A binder to this face of a bacterial Fur family transcriptional regulator has to reconcile mixed chemistry: exposed aromatic and aliphatic side chains on helices, a partly polar loop, and charges of both signs nearby. All structures and binding changes described here were computed, not measured, with each outcome reflecting how a structure prediction model rated the interface.

Target sequence: MKKMTIQEDLKEKGLKSTKHRMAILDILVKKDHPISAEQIFFEIQEMDVAINLSTVYRNLEVLVEKSMVTKLTLSGDNRSVYEYNRMVHRHYLICLGCKKILAIEHCPIKKYEQQIESETDYKIVGHKLDLYGYCPECREK

Starting antibody Fv: VH: QVQLVQSGAEVKKPGASVKVSCKASGYTFTDYNIHWVRQAPGQGLEWMGYIDPLFGLSKYNEKFKGKATMTSDTSASTAYMELSSLRSDDTAVYYCARPSPNGDDALAYWGQGTTVTVSS VL: DIVMTQSPSTLSASVGDRVTITCKASQSVDDNLAWYQQKPGKAPKLLISDATDLESGVPSRFSGSGSGTEFTLTISSLQPDDFATYFCQQDWITPFTFGQGTKLEIK

Predicted starting complex, target first:
Amino acid sequence: MKKMTIQEDLKEKGLKSTKHRMAILDILVKKDHPISAEQIFFEIQEMDVAINLSTVYRNLEVLVEKSMVTKLTLSGDNRSVYEYNRMVHRHYLICLGCKKILAIEHCPIKKYEQQIESETDYKIVGHKLDLYGYCPECREK
Amino acid sequence: QVQLVQSGAEVKKPGASVKVSCKASGYTFTDYNIHWVRQAPGQGLEWMGYIDPLFGLSKYNEKFKGKATMTSDTSASTAYMELSSLRSDDTAVYYCARPSPNGDDALAYWGQGTTVTVSS
Amino acid sequence: DIVMTQSPSTLSASVGDRVTITCKASQSVDDNLAWYQQKPGKAPKLLISDATDLESGVPSRFSGSGSGTEFTLTISSLQPDDFATYFCQQDWITPFTFGQGTKLEIK
């Protein structure tokens, strides 16, 4: 069964289902792209839940440590974005002009990893690959 | 270490107002909400609301809307609660408190309390 | 508003006794339950957060249990310093209501 409730996933990771964690994860599960801690905070405020931004960061740190959430730090930006870990490979195309993020549907380097394992006798357990450029709107100026 | 130091006791007449201060130290003031809790003589604890000092946002227990106004001054690391149109049943000890970093909104740090007495 | 009901209102016990205090919520608060100790003329002191998590510096004879609507504070071996009033509080949704308190008296 691939689909677990947020509460079941928290329990599997040894985490309590606190109201703040549930609110953060409910927001992230519904997003199709990574978002910032500030965006999470403001969306929780619309839910009328008592929280402050420092608490959002503290919970995200724990959730990243337990691999429930993935953290992405954009090139040239001190702020991080976060997404729910769906246990599938995802790669992103990032516009350097407007910071728009577009998901890439397939992992482009799967075959290359197999080749490197064959050549080096290493076992590859992960990679990071995101692409940076200019969207159609930003590339014209 | 975290400390919350409140202003001193107040004696007021009905119809007056009072402003209680809560000066925070030992942490970054904007990192946590400041809650206000009252305790009438011989009674239990009653949550009044909080102020988010980072954004200046307040949340009130509906019972105290129009009675209490919660504000903060980030440059002074101080939270304030003003009570207006005081009545004798506003006589209580008023506490400021800050959440635990480990709990959601469990109140780990408390001021010493400010006694407000309303009498004619 | 979520109503928090403590029982008993008053509890008489002797040094060394095992005591339990119960807190019931009018609707589920999951694990969002805190326990406080208050002595006369003093601010409340947080003992337990998230139903079971013992706060730093709180003696291990204090423990919390429960989830949802029913919660228990247990003192395994009562000490003279433990005679006080105890409050539960839900921190699930605003207003963050307290129980009415349980006064723990020396027998």
């Amino acid at each position: 069964m691939k689909k677990m409730t947020i509460q079941e996933d928290l329990k599997e990771k040894g985490l309590k289902s606190t109201k703040h964690r549930m609110a953060i994860l409910d927001i992230l599960v519904k997003k199709d792209h990574p978002i910032s801690a500030e965006q999470i905070f403001f969306e929780i405020q619309e839910m009328d839940v008592a929280i402050n931004l420092s608490t959002v960061y503290r919970n995200l740190e724990v959730l990243v440590e337990k691999s429930m959430v993935t953290k992405l730090t954009l090139s040239g930006d001190n702020r991080s974005v976060y997404e729910y870990n769906r246990m599938v490979h995802r790669h992103y195309l990032i516009c350097l002009g407007c910071k728009k993020i577009l998901a890439i549907e397939h992992c482009p380097i799967k075959k290359y990893e197999q080749q490197i394992e064959s050549e080096t006798d290493y076992k590859i357990v992960g990679h990071k690959l995101d692409l940076y450029g200019y969207c159609p709107e930003c590339r014209e100026k | 270490q975290v400390q919350l130091v409140q202003s001193g006791a107040e004696v007021k007449k009905p119809g007056a107002s009072v402003k209680v201060s809560c000066k925070a130290s030992g942490y970054t003031f904007t990192d946590y909400n400041i809650h206000w809790v009252r305790q009438a003589p011989g009674q239990g604890l009653e949550w009044m609301g909080y102020i988010d000092p980072l954004f200046g946002l307040s949340k009130y227990n509906e019972k105290f809307k129009g009675k209490a106004t919660m504000t903060s001054d980030t440059s002074a690391s101080t939270a304030y609660m003003e009570l207006s149109s005081l009545r004798s049943d506003d006589t209580a000890v008023y506490y400021c408190a800050r959440p635990s970093p480990n709990g959601d909104d469990a109140l780990a740090y408390w001021g010493q309390g400010t006694t407000v007495t309303v009498s004619s | 508003d979520i109503v928090m009901t403590q029982s008993p209102s008053t509890l008489s016990a002797s040094v060394g006794d095992r005591v339990t205090i119960t807190c019931k919520a009018s609707q589920s608060v999951d694990d969002n339950l805190a326990w406080y100790q208050q002595k006369p003329g003093k601010a409340p002191k947080l003992l337990i957060s998230d139903a079971t998590d013992l706060e730093s510096g709180v003696p291990s004879r204090f423990s919390g249990s429960g989830s949802g609507t029913e919660f228990t504070l247990t003192i395994s071996s009562l000490q003279p310093d433990d005679f006080a009033t105890y409050f539960c509080q839900q921190d699930w949704i605003t207003p963050f209501t307290f129980g009415q308190g349980t006064k723990l008296e020396i027998k």

Antibody residues are marked HC (heavy chain) or LC (light chain) and numbered sequentially along each chain; unmarked residues belong to the target. The reference is the best design at each point, initially the starting Fv.

## Mutant 1

HC D31L in CDR-H1 with HC D52I in CDR-H2 was predicted to be strongly beneficial. HC Asp31 had contacted Asn52 and Ser54; the leucine lay against Leu53, Ser54 and Tyr57, with main-chain hydrogen bonds to the first two. HC Ile52 met Phe41 and Gln45, where the aspartate had only grazed the surface.

The pose shifted, moving HC Tyr32 from Arg58 to Asn52 and Ser54 and breaking the HC Asp105 salt bridge to Lys19. Hydrocarbon was probably easier than carboxylate to bury against these largely nonpolar patches. This became the reference.

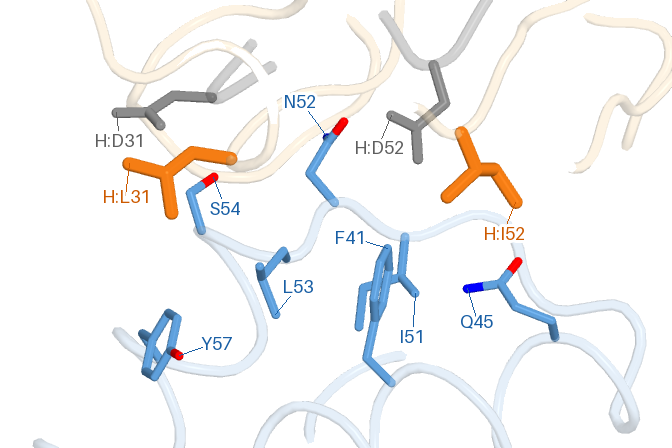
HC D31L and D52I near Phe41, Gln45, Leu53 and Tyr57, with old side chains gray, new ones orange and target residues blue. The close-ups each come from a single predicted structure, whose polar contacts are dashed; only those that persist from model to model count as bonds in the text.

## Mutant 2

HC L31T, L54G, P99R and N102R together scored far below the reference. No reliable pose emerged, so the cause is uncertain. Plausibly, glycine gave up the HC Leu54 contact with Glu38 and Phe41, while HC Arg102 brought like charge near Arg58.

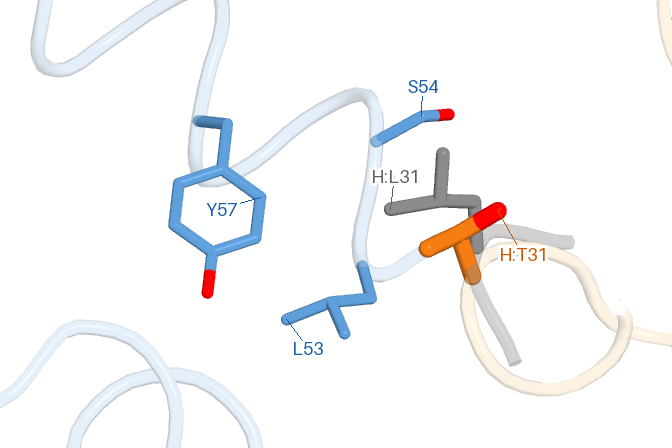
HC L31T, overlaid on the earlier pose, beside Leu53, Ser54 and Tyr57.

## Mutant 3

HC L31W with HC P101K was expected to hurt badly, and the complex could not be placed with confidence. Tryptophan may have been too bulky beside Leu53 and Tyr57, and the CDR-H3 lysine may have been repelled by Arg58.

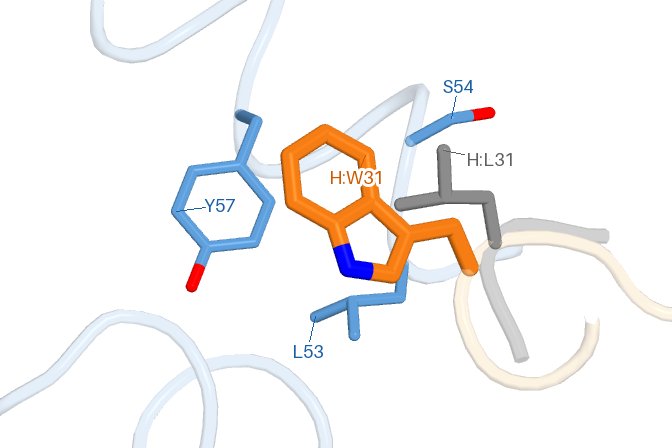
HC L31W with Leu53, Ser54 and Tyr57.

## Mutant 4

Predicted affinity was much lower with HC Y32N and LC D31E. The asparagine hydrogen-bonded to Ser54 but lacked the ring that had rested on Asn52 and Ser54. LC residue 31 skimmed Lys16 either way, making the lost ring the likelier cause.

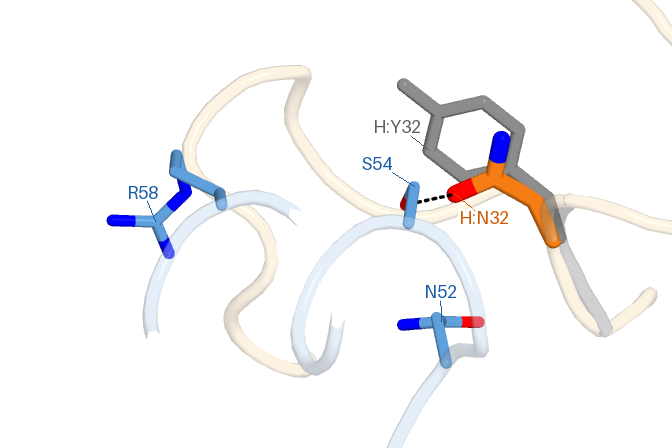
HC Y32N with Asn52, Ser54 and Arg58.

## Mutant 5

HC N33G plus HC G103D was predicted to be strongly deleterious, and gave no trustworthy pose. HC Asn33 had hydrogen-bonded to the target loop at Ile51 and Asn52, and the HC Gly103 backbone to Thr55. Removing the amide or crowding the glycine site could each have disturbed this network.

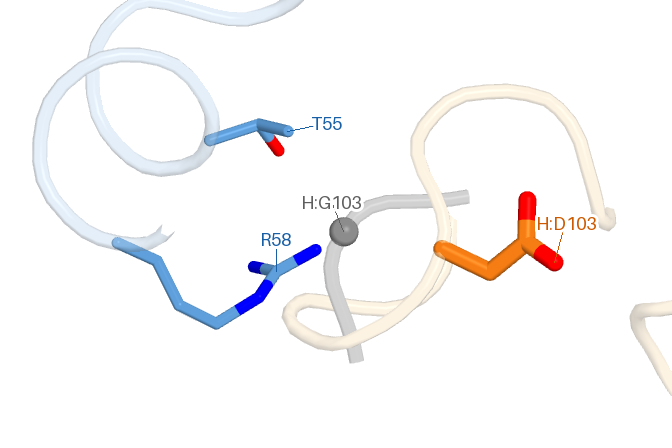
HC G103D near Thr55 and Arg58.

## Mutant 6

HC Y50H with HC P101L was inferior by the score. The smaller, more polar histidine hardly reached Ala50, which the tyrosine had covered, while HC residue 101 kept its backbone bond to Arg58. New HC Asp104 bonds to His20 and Asn52 apparently did not offset this loosening, or the loss of the HC Tyr32 contact with Asn52 and the HC Gly103 bond to Thr55.

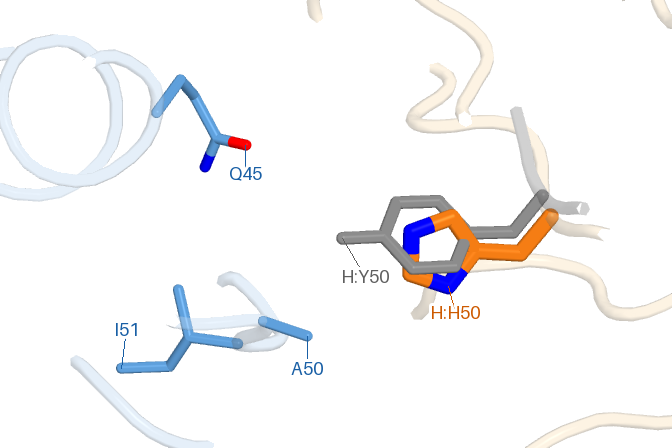
HC Y50H beside Gln45, Ala50 and Ile51.

## Mutant 7

HC L54F with LC D91H scored above the reference. The phenylalanine kept the leucine's contacts with Glu38 and Phe41 and also reached Leu53, suggesting that the larger ring bridged the hydrophobic patch. In CDR-L3, the histidine retained the backbone bond to Lys19, though removing a charge there may also have mattered. Both replacements were carried forward.

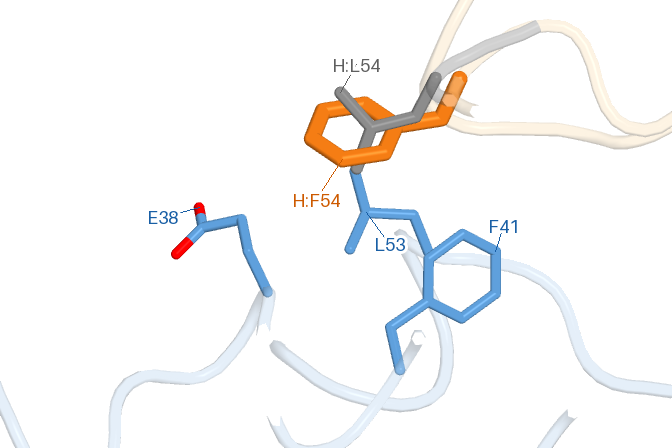
HC L54F with Glu38, Phe41 and Leu53.

## Mutant 8

HC Y32M and F55Y together lowered predicted affinity. Methionine held Asn52 but not Ser54, and HC Leu31 also lost part of its hold on Ser54. HC Tyr55 gained a hydrogen bond to the Glu38 backbone and stayed on Phe41 and Phe42, but left Gln45. The added polar contact seemingly did not repay the lost packing.

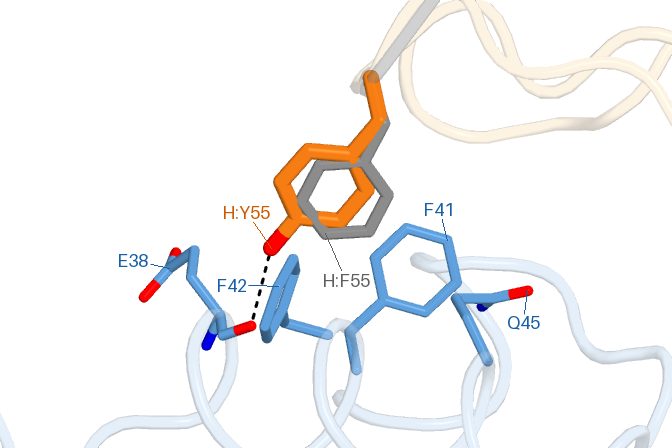
HC F55Y among Glu38, Phe41, Phe42 and Gln45.

## Mutant 9

HC L31D and I52D, restoring the original aspartates, were expected to hurt greatly. The pose was too uncertain to read, but the result agreed with the first mutant in favoring the aliphatic pair opposite Leu53, Tyr57 and Phe41.

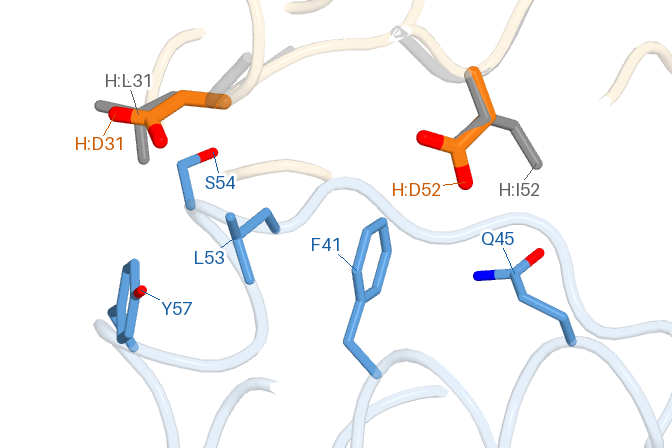
HC L31D and I52D, overlaid on the earlier pose, with Phe41, Gln45, Leu53 and Tyr57.

## Mutant 10

HC Y32H with HC F55E scored below the reference. Histidine contacted and hydrogen-bonded to Ser54 but let go of Asn52. Glutamate kept Phe41 while losing Phe42 and Gln45; its charge probably sat poorly on an aromatic patch next to Glu38.

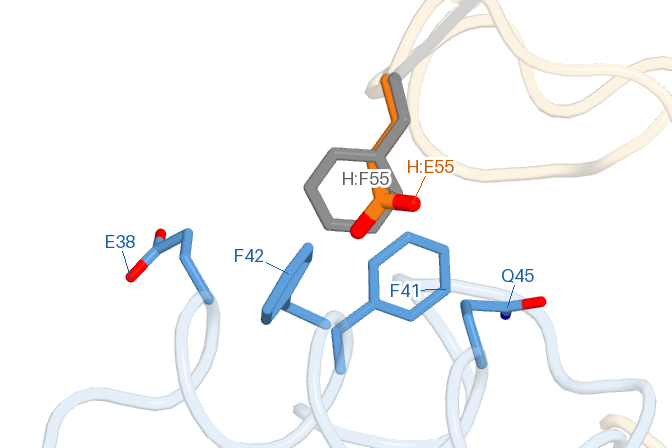
HC F55E with Glu38, Phe41, Phe42 and Gln45.

## Mutant 11

HC T30Y with HC Y50M was predicted to be neutral. The new tyrosine turned a glancing contact with Leu53 into a fuller one, and methionine took over against Ala50. Either both were tolerated or their effects cancelled, and neither was kept.

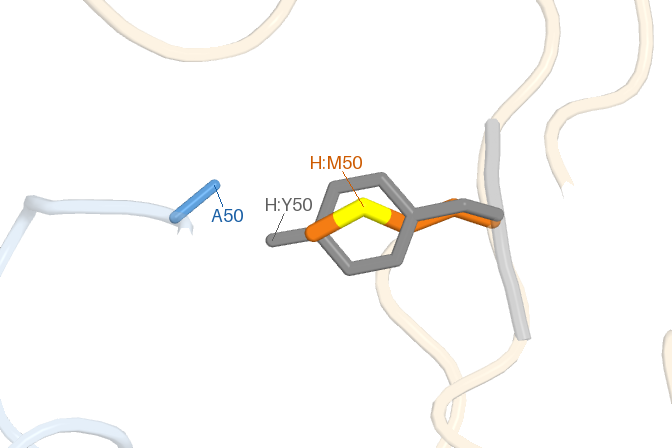
HC Y50M beside Ala50.

## Mutant 12

HC L31V plus HC Y32E was predicted to be deleterious. Valine preserved the main-chain bonds to Leu53 and Ser54 but fell short of Tyr57. Glutamate exchanged the ring's contacts with Asn52 and Ser54 for a hydrogen bond to Ser54. Both changes probably loosened the fit of CDR-H1.

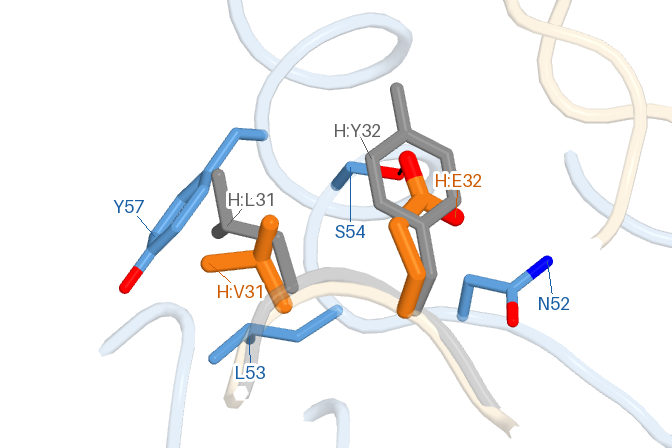
HC L31V and Y32E with Asn52, Leu53, Ser54 and Tyr57.

## Mutant 13

HC N33E, P99Q and D104S with LC W92Q were far inferior by the score, leaving no dependable pose. HC Asn33 and HC Pro99 had both engaged Asn52, and LC Trp92 had lain along Lys19, so several supports may have gone at once.

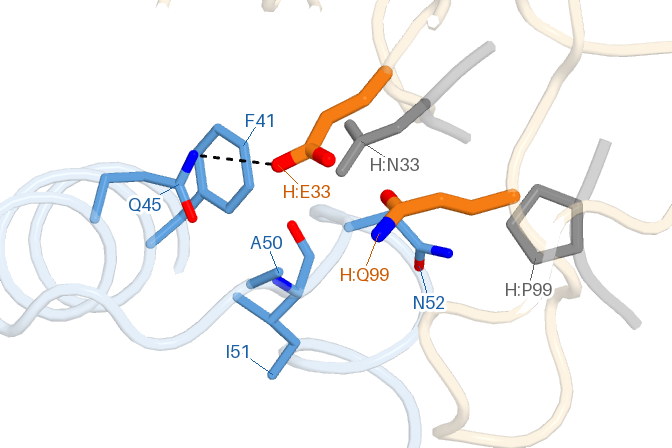
HC N33E and P99Q near Ala50, Ile51 and Asn52.

## Mutant 14

Predicted affinity was lower for HC Y50W with HC N102D. Tryptophan still covered Ala50, and the aspartate, like the asparagine, only brushed Arg58. HC Asp105 gained a bond to Asn52, but HC Pro99 lost Asn52 and HC Gly103 lost Thr55, hinting at an unfavorable adjustment of CDR-H3.

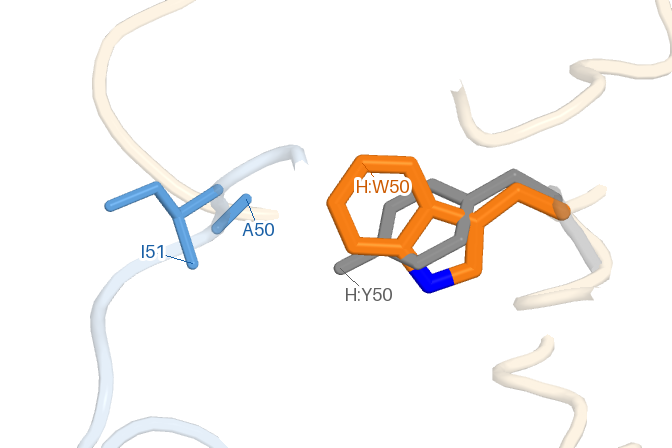
HC Y50W beside Ala50 and Ile51.

## Mutant 15

HC Y50W with HC F54Y was expected to hurt. Both rings kept their predecessors' partners, so direct contacts do not explain the result. Again HC Asp105 took the place of HC Pro99 as a partner of Asn52, suggesting an indirect effect of the shared tryptophan.

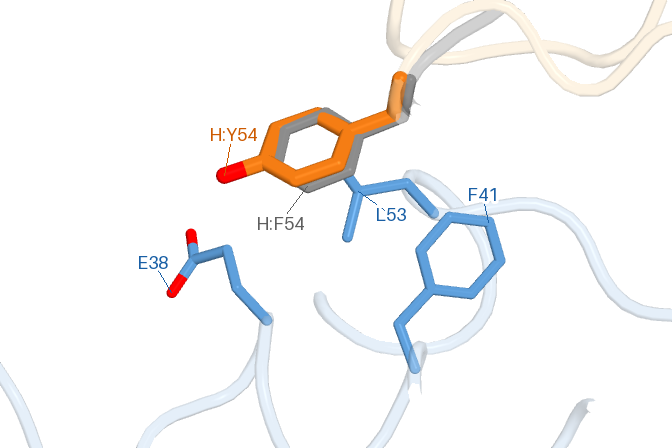
HC F54Y with Glu38, Phe41 and Leu53.

## Mutant 16

HC L31D with HC P99L scored far below the reference. Aspartate kept the main-chain pairing but lost the leucine's packing against Leu53, Ser54 and Tyr57, and HC Leu99 scarcely met Asn52. New hydrogen bonds to His20 and Asp48 appeared elsewhere, but apparently could not substitute for a close central fit.

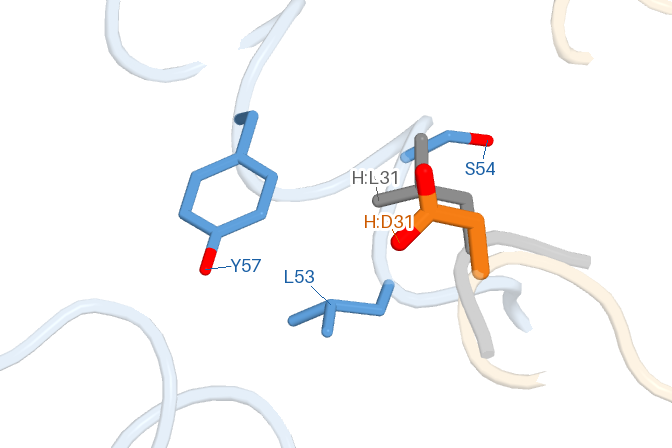
HC L31D with Leu53, Ser54 and Tyr57.

## Mutant 17

HC P101D, D104S and L107F with LC D53N were predicted to be beneficial. HC Pro101 had only marginal contact with Arg58 in this reference; the aspartate bonded to it through the backbone and may have offered favorable charge. The other new side chains made no persistent target contact, leaving their roles unexplained. HC Asp105 gained a bond to His20, while HC Gly103 lost Thr55 and LC Phe96 lost Ala50. All four replacements were kept.

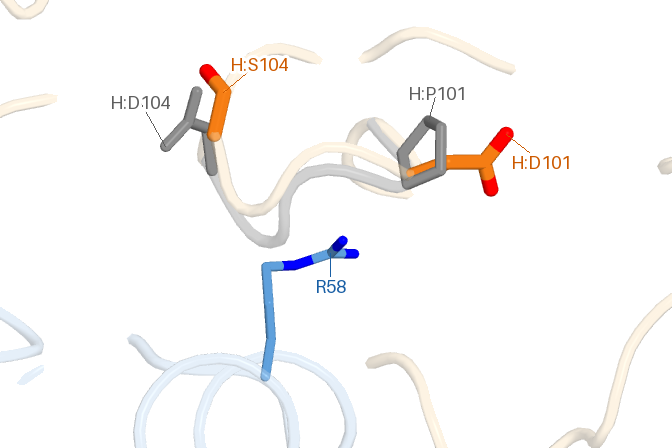
HC P101D and D104S with Arg58.

## The resulting design

Mutant 17 was the best overall, scoring far above the start with a confidently modelled interface. It carried HC D31L, D52I, L54F, P101D, D104S and L107F, plus LC D53N and D91H.

Final sequence: VH: QVQLVQSGAEVKKPGASVKVSCKASGYTFTLYNIHWVRQAPGQGLEWMGYIIPFFGLSKYNEKFKGKATMTSDTSASTAYMELSSLRSDDTAVYYCARPSDNGSDAFAYWGQGTTVTVSS VL: DIVMTQSPSTLSASVGDRVTITCKASQSVDDNLAWYQQKPGKAPKLLISDATNLESGVPSRFSGSGSGTEFTLTISSLQPDDFATYFCQQHWITPFTFGQGTKLEIK

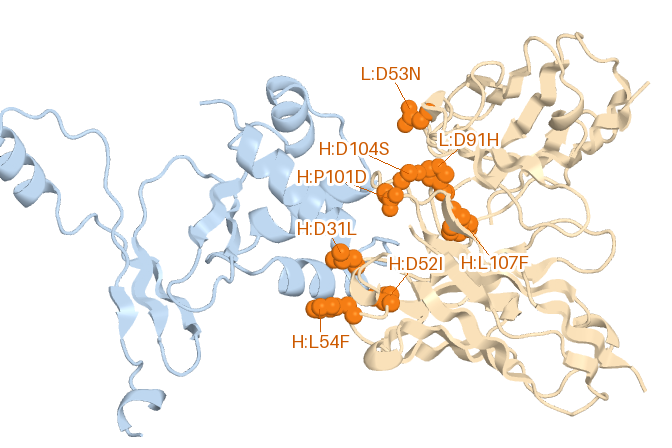
The final complex, with the target pale blue, the binder pale orange and side chains that differ from the start as orange spheres.

Replacements always came in groups, so single-position preferences remain inferences. The predictions favor a hydrophobic center built from CDR-H1 and CDR-H2: leucine at HC 31 reaching Leu53 and Tyr57, isoleucine at HC 52, and phenylalanines at HC 54 and 55 around Phe41. Along the stretch from Ala50 to Ser54, they favor keeping HC Tyr32, HC Asn33 and HC Pro99, with tyrosine or perhaps methionine at HC 50.

At the rim, the preferred model pairs opposite charges, HC Lys59 with Asp48, HC Asp105 with Lys19 and LC Asp31 with Lys16, and keeps LC Trp92 along Lys19. The predictions disfavor carboxylates on the hydrophobic patch, positive charge near Arg58, tryptophan at HC 31 or 50, and trading close packing for an extra hydrogen bond.